A binder for this site on a putative gamma-glutamylcyclotransferase from Penicillium faces a mixed surface. Prolines, aromatic rings and an isoleucine offer nonpolar contact, but they lie among aspartates and arginines, which are costly to bury without a partner.

Target sequence: MKLRSAPPGYFFRPEKPPSHTDPFAAPTGPYFFYGTLSDPAMLRDVLGLVTEPQLRPGTITGYECKLWGQYPALLDGPENVVYGAVYHVETEEHGERLASYETDNYRADPCRIKYTDGNEPVDDIGYVFKFVGNVRDLSDGTFDLGTWLRRMKRVAEDSSNVM

Starting minibinder: EPYRYLARAIVQALQYMIENGDPDAEETVQIFKEFAPDNPNLQDVLELMLERLREQAAERRQQ

A model of the two together, with the target as the first chain:
Amino acid sequence: MKLRSAPPGYFFRPEKPPSHTDPFAAPTGPYFFYGTLSDPAMLRDVLGLVTEPQLRPGTITGYECKLWGQYPALLDGPENVVYGAVYHVETEEHGERLASYETDNYRADPCRIKYTDGNEPVDDIGYVFKFVGNVRDLSDGTFDLGTWLRRMKRVAEDSSNVM
Amino acid sequence: EPYRYLARAIVQALQYMIENGDPDAEETVQIFKEFAPDNPNLQDVLELMLERLREQAAERRQQ
Repeated sequence: MKLRSAPPGYFFRPEKPPSHTDPFAAPTGPYFFYGTLSDPAMLRDVLGLVTEPQLRPGTITGYECKLWGQYPALLDGPENVVYGAVYHVETEEHGERLASYETDNYRADPCRIKYTDGNEPVDDIGYVFKFVGNVRDLSDGTFDLGTWLRRMKRVAEDSSNVM
Repeated sequence: EPYRYLARAIVQALQYMIENGDPDAEETVQIFKEFAPDNPNLQDVLELMLERLREQAAERRQQ
């Protein structure tokens, strides 16, 4: 679970998918990730998969990215291109696990995805987690997954060394 | 707010119609394309749905 104020690298994994007030079941199909869930190991852990999933690179257009603490926050925006990775969610339970990780600060909304790997299909109808929390909590900046992962590795090593 | 889920509800309902082979799916997508809120991202999704439905119909005629 994402926490704006949590220490770097800290997250919860719910024992069961949380209940939320979404009036519809979590959608299945392609999900476009532009933040921490773009990492295959993170996605595996959130979904409870045995092996790291494969994701396809892609883009979405008509959005703007800001920061919610250490996490990227997607808003509607002028004609901007956002790069990310796409995973096909097979079950409602997996969709609910993603929503729990993203919290009530994000909502899965439909989007048109364009794949960038040269393989078919070249586009798709899918979903992206848009920020729906308090816009006053957002700041300008860019999210870099590699930098975020290196920070997570440092935090994990430091916690092990505090023994 | 019920309106924050409207785009997703539209897409999920249309996808359900398409998955079940509803003969009215193409006309229904066109109706939502005409009357849906002024939301460019939703319009892009509806346009792709319509393109795919028309491609599928053309393929069936060739078979």

All structures and outcomes here are computed, with a model's assessment of the interface standing in for measurement. Each variant is built on the incumbent, the best design so far, and compared with it. Replacements are always in the binder and come in groups, so their individual roles can only be inferred.

## Variant 1

Replacing Q with N at position 15, D with N at 44, V with Q at 45 and L with M at 48 has a strongly negative predicted effect. The model cannot place the binder reliably. In the incumbent's third helix, V45 rests on target P110, C111 and I125, a nonpolar patch that may suit an amide poorly.

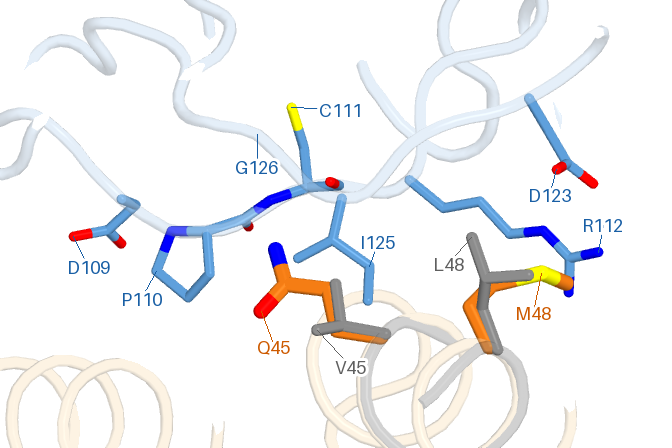
L to M at 48 and V to Q at 45, overlaid on the incumbent's pose, with old side chains gray, new ones orange and target residues, including P110 and I125, blue. In every panel, a dashed line is a polar contact in that particular model; some don't hold up in repeat predictions, and the text doesn't count them.

## Variant 2

With R to Y at position 4, R to Q at 8, V to A at 11 and E to Q at 51, the design comes out behind in the prediction. Binder R8 and E51 had salt bridges to target D22 and R112, respectively. Neutral glutamines forfeit both, and binder V45 also leaves target I125.

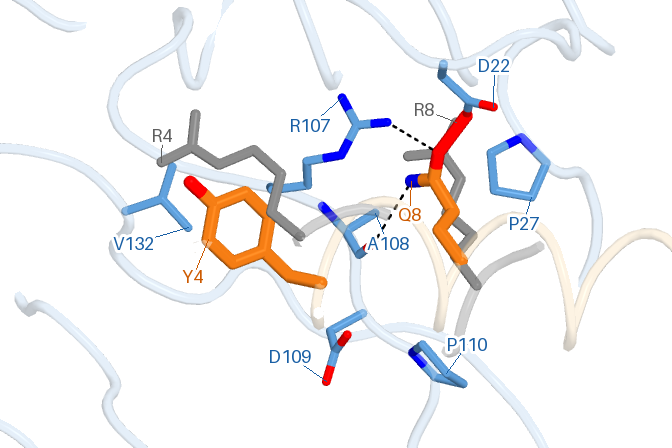
R to Q at 8 and R to Y at 4, near target D22, R107 and A108.

## Variant 3

R to I at position 4, Y to R at 5, Q to L at 12 and L to I at 48 make a design far inferior by the score. Binder R5 trades packing for probable repulsion from target R107. L12 cannot hydrogen-bond to the target backbone at A25, and I48, which branches earlier than leucine, misses target D123 and D124.

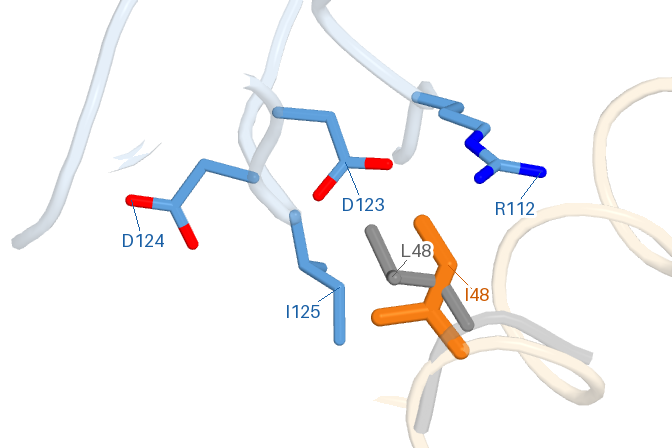
L to I at 48, beside target R112, D123, D124 and I125.

## Variant 4

R to H at position 4, V to W at 11, V to D at 45 and L to A at 48 leave the design much less likely to bind, by the model. No dependable pose emerges. Plausibly, a charge at 45 and a shortened side chain at 48 spoil the packing around target I125.

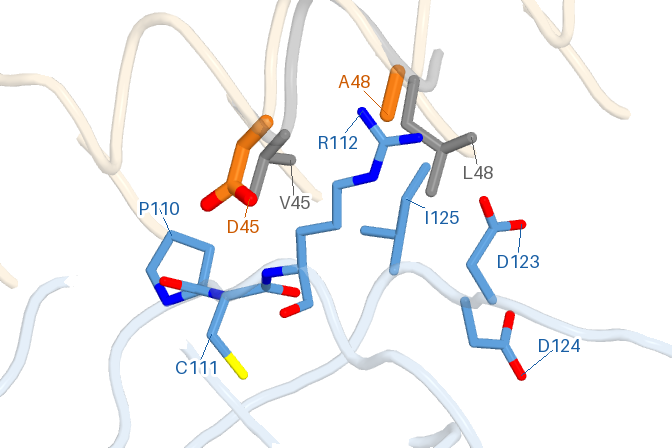
V to D at 45 and L to A at 48, overlaid on the incumbent's pose near target P110 and I125.

## Variant 5

The predicted effect of R to H at position 4, R to Y at 8, V to I at 11 and R to F at 52 is strongly negative. Binder Y8 spreads across the target from F24 to Y127, but its salt bridge to D22 is gone. F52 packs on target I125 in place of arginine's salt bridges to D123 and D124, suggesting that broader packing does not repay the lost charge pairing.

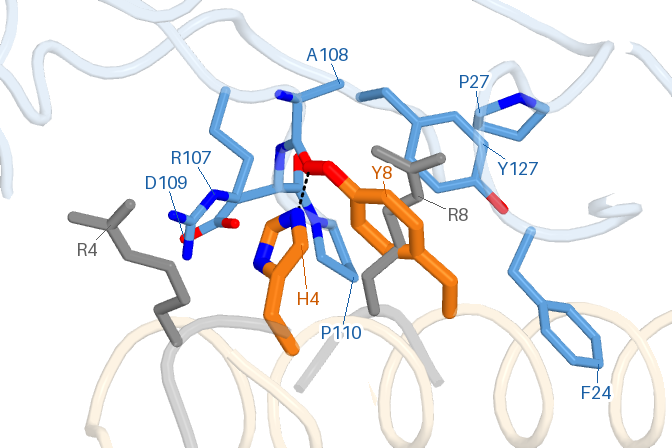
R to Y at 8 and R to H at 4, with target F24, D109 and Y127.

## Variant 6

R to N at position 4, R to V at 8, Q to K at 15 and N to D at 39 come out ahead in the prediction, giving a new incumbent. Binder N4 removes a positive charge beside target R107 and hydrogen-bonds to D109 and the A108 backbone. V8 gives up the salt bridge to target D22 but fits against P27, P110 and Y127.

The pose shifts, bringing binder P2 onto target A99 and A108, and binder Y3 against target A26. This closer engagement of the N-terminal loop may explain the gain, since K15 only grazes the target and D39 sits near the like-charged target D109.

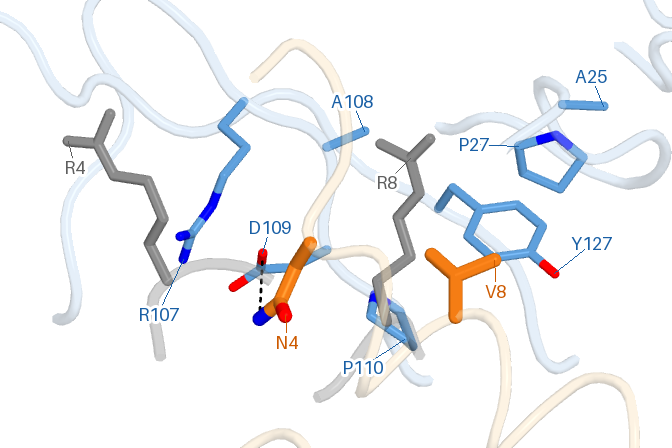
R to V at 8 and R to N at 4, among target P27, R107, A108 and D109.

## Variant 7

A to K at position 7, N to D at 41, D to E at 44 and L to F at 48 prove inferior by the score. Binder K7 and D41 gain salt bridges to target D109 and K130, respectively. However, D41 loses asparagine's hydrogen bond to target D76 and puts negative charge near both D76 and D109, which may outweigh those gains.

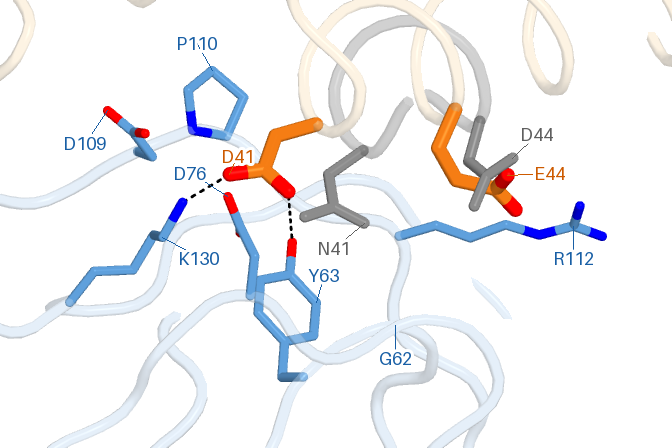
N to D at 41 and D to E at 44, with target D76, D109, R112 and K130.

## Variant 8

After P to T at position 2, Y to H at 3, Y to Q at 5 and E to K at 51, the design is less likely to bind, by the model. Binder Y3 had nestled among target A26, P27, Y31, A108 and F129, hydrogen-bonding to Y31 and the G95 backbone. In the shifted pose, neither H3 nor T2 holds on. K51 also turns a salt bridge with target R112 into a like-charge pairing.

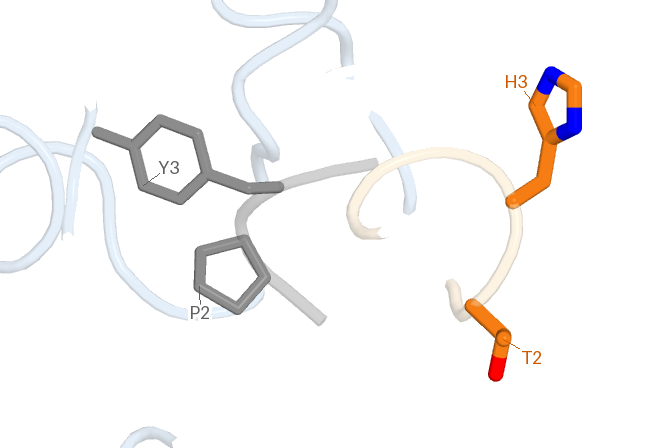
Y to H at 3 and P to T at 2, with the old binder overlaid on the new pose and no target residue close enough to draw.

## Variant 9

Y to Q at position 5, L to V at 14, E to I at 51 and E to A at 59 are about level by the score, so the incumbent stays. Binder Q5 still touches target F24, while 14 and 59 have no lasting target contact. I51 drops the salt bridge to target R112, which seems dispensable here, perhaps because a like-charge pairing with target D123 goes too.

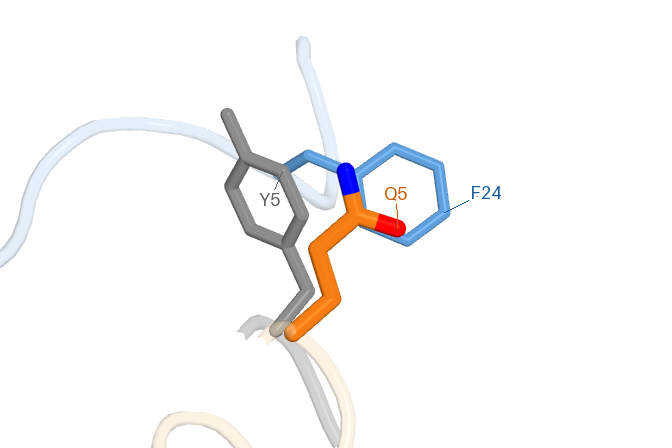
Y to Q at 5, beside target F24.

## Variant 10

The predicted effect of Y to F at position 3, V to T at 11, Q to E at 12 and N to S at 41 is roughly neutral, and none is kept. Binder F3 retains much of tyrosine's packing without its hydrogen bonds, suggesting that the ring matters more than the hydroxyl. T11 stays on target P110, while E12 and S41 hydrogen-bond to target Y127 and Y63, respectively.

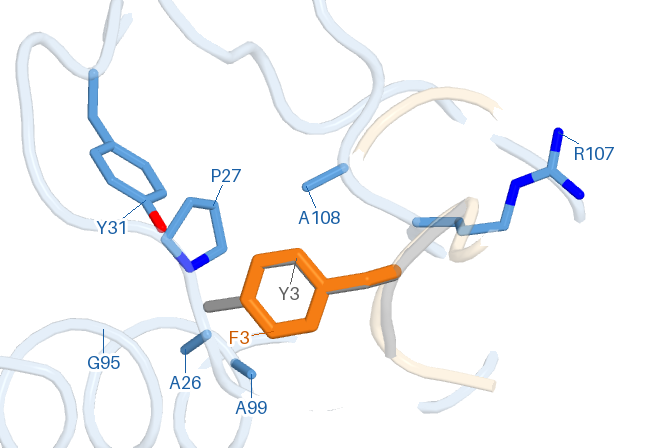
Y to F at 3, with the old binder overlaid on the new pose near target P27, Y31 and A108.

## Variant 11

With N to A at position 4, Y to A at 5, D to E at 44 and M to F at 49, the design falls far behind in the prediction. Binder A4 loses the hydrogen bonds to target A108 and D109, A5 hardly reaches target F24, and binder P2 lets go. A new salt bridge from E44 to target R112 apparently cannot compensate for the loosened loop.

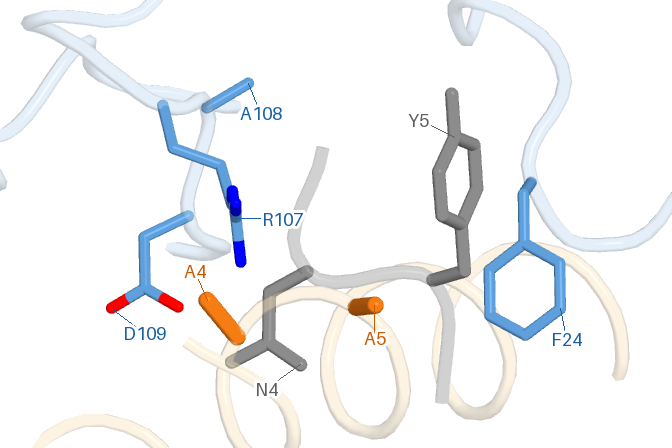
N to A at 4 and Y to A at 5, with target F24, A108 and D109.

## Variant 12

E to V at position 1, A to G at 7, L to I at 48 and R to H at 52 have a negative predicted effect. Binder G7 offers target P110 little to touch, and I48 again misses target D124. H52, shorter than arginine and mostly uncharged, loses the salt bridges to target D123 and D124.

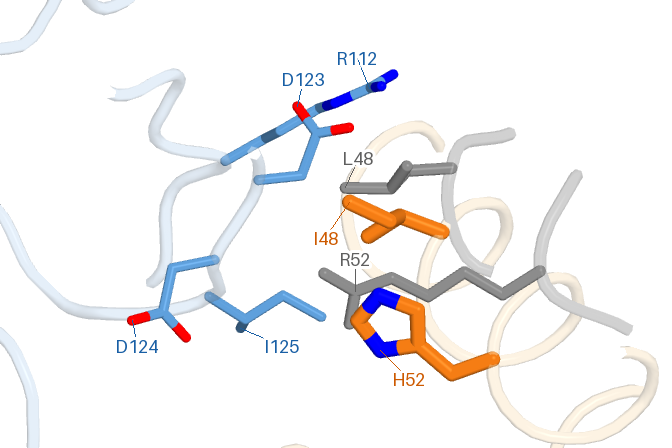
L to I at 48 and R to H at 52, near target R112, D123 and D124.

## Variant 13

The design carrying Y to E at position 3, N to G at 4, Y to F at 5 and Q to N at 12 is far inferior by the score. The pose moves, binder P2 and E3 detach, and G4 only brushes target R107 and D109. A carboxylate seems a poor substitute for a ring in the largely nonpolar pocket around target Y31.

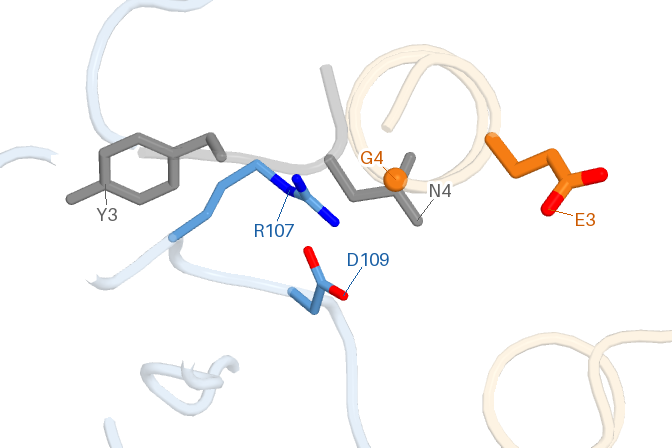
Y to E at 3 and N to G at 4, with the old binder overlaid on the new pose near target R107 and D109.

## Variant 14

A to M at position 7, Q to L at 30, Q to M at 43 and D to S at 44 make the design more likely to bind, by the model, and it becomes the incumbent. Binder M7 offers target P110 a longer nonpolar side chain, S44 still packs on target R112, and binder Q12 settles against target P27 and Y127. Binder L30 and M43 make no consistent target contact, so the contacts explain the gain only in part.

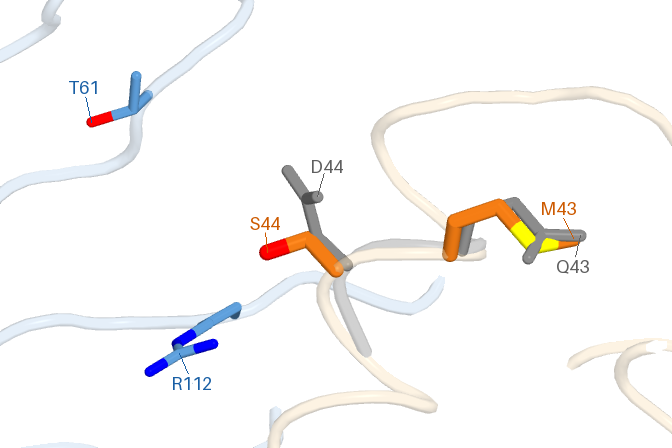
D to S at 44 and Q to M at 43, with target T61 and R112.

## Variant 15

Y to L at position 3, N to Q at 4, V to F at 45 and L to R at 48 come out far behind in the prediction. The pose is too uncertain to read. Likely costs include the lost ring at 3, crowding at 45 and a positive charge next to target R112.

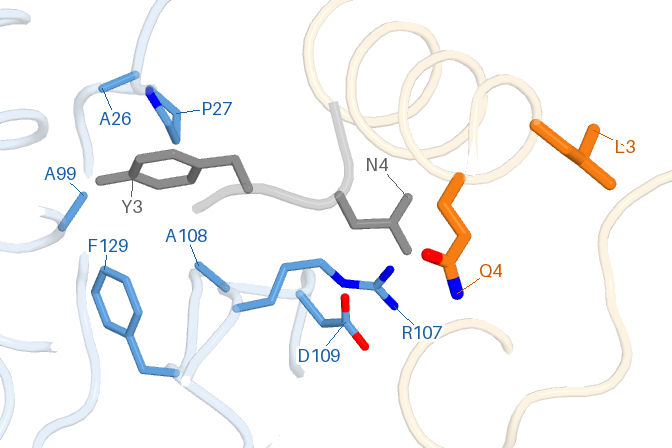
Y to L at 3 and N to Q at 4, overlaid on the incumbent's pose near target P27, D109 and F129.

## Variant 16

The predicted effect is negative for P to T at position 2, E to Q at 27, P to R at 37 and L to A at 53. Of these, only binder P2 held the target. T2 loses target A99 and A108, and the unchanged binder Y3 sheds contacts, hinting that proline's rigidity helps position its neighbor.

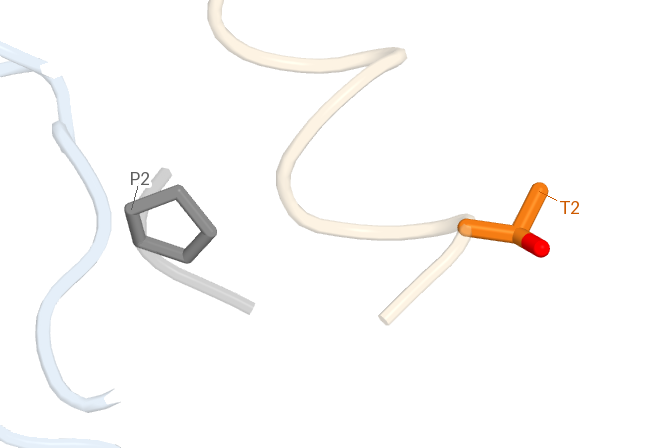
P to T at 2, with the old binder overlaid on the new pose and no target residue within drawing range.

## Variant 17

With Y to W at position 5, M to F at 7, N to W at 41 and M to E at 49, the design is far less likely to bind, by the model. No reliable placement is found. Tryptophan may be too bulky where binder N41 hydrogen-bonded to target G62 and D76, and E49 would bring charge against target I125.

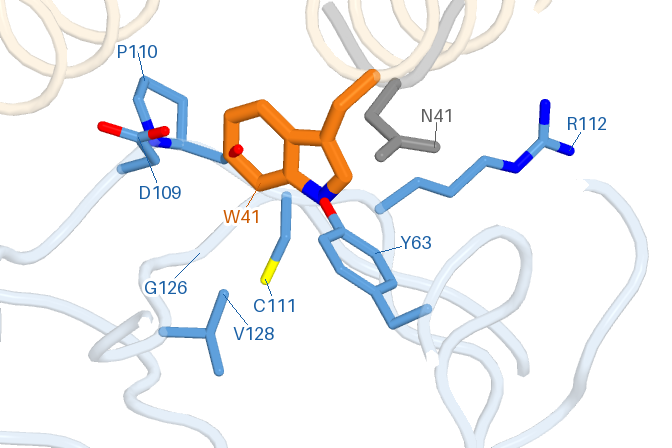
N to W at 41, overlaid on the incumbent's pose near target Y63 and P110.

## What the target wants

The best design is variant 14, which also carries the replacements from variant 6. It is superior to the start by the score, with a confidently predicted interface.

Final sequence: EPYNYLMVAIVQALKYMIENGDPDAEETVLIFKEFAPDDPNLMSVLELMLERLREQAAERRQQ

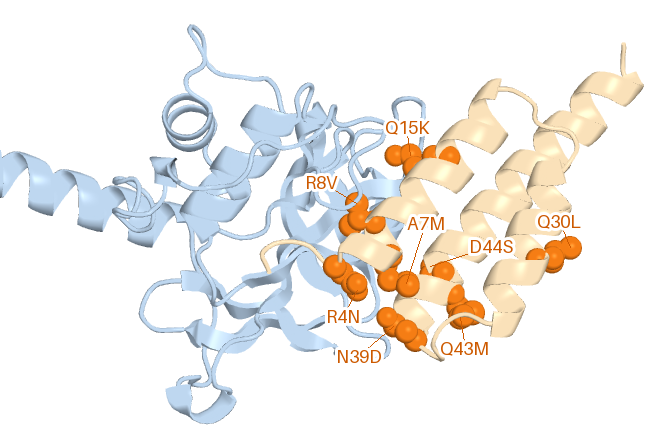
The final complex, with the target pale blue, the binder pale orange and side chains that differ from the start as orange spheres.

The predictions favor an anchored N-terminal loop on the binder: proline at 2, tyrosine or phenylalanine at 3, and asparagine at 4 to meet target A108 and D109. Along the first helix, M7, V8 and V11 cover target P27, P110 and Y127, with Q12 adding a hydrogen bond.

On the third helix, they favor a small, neutral polar residue at 41, nonpolar V45, L48 and M49 around target I125, and R52 facing target D123 and D124. Positions 5 and 51 look more forgiving. The changes to avoid, judging from these grouped replacements, are those that loosen the loop, add charge or bulk at 41 or 45, or set like charges against the target's arginines.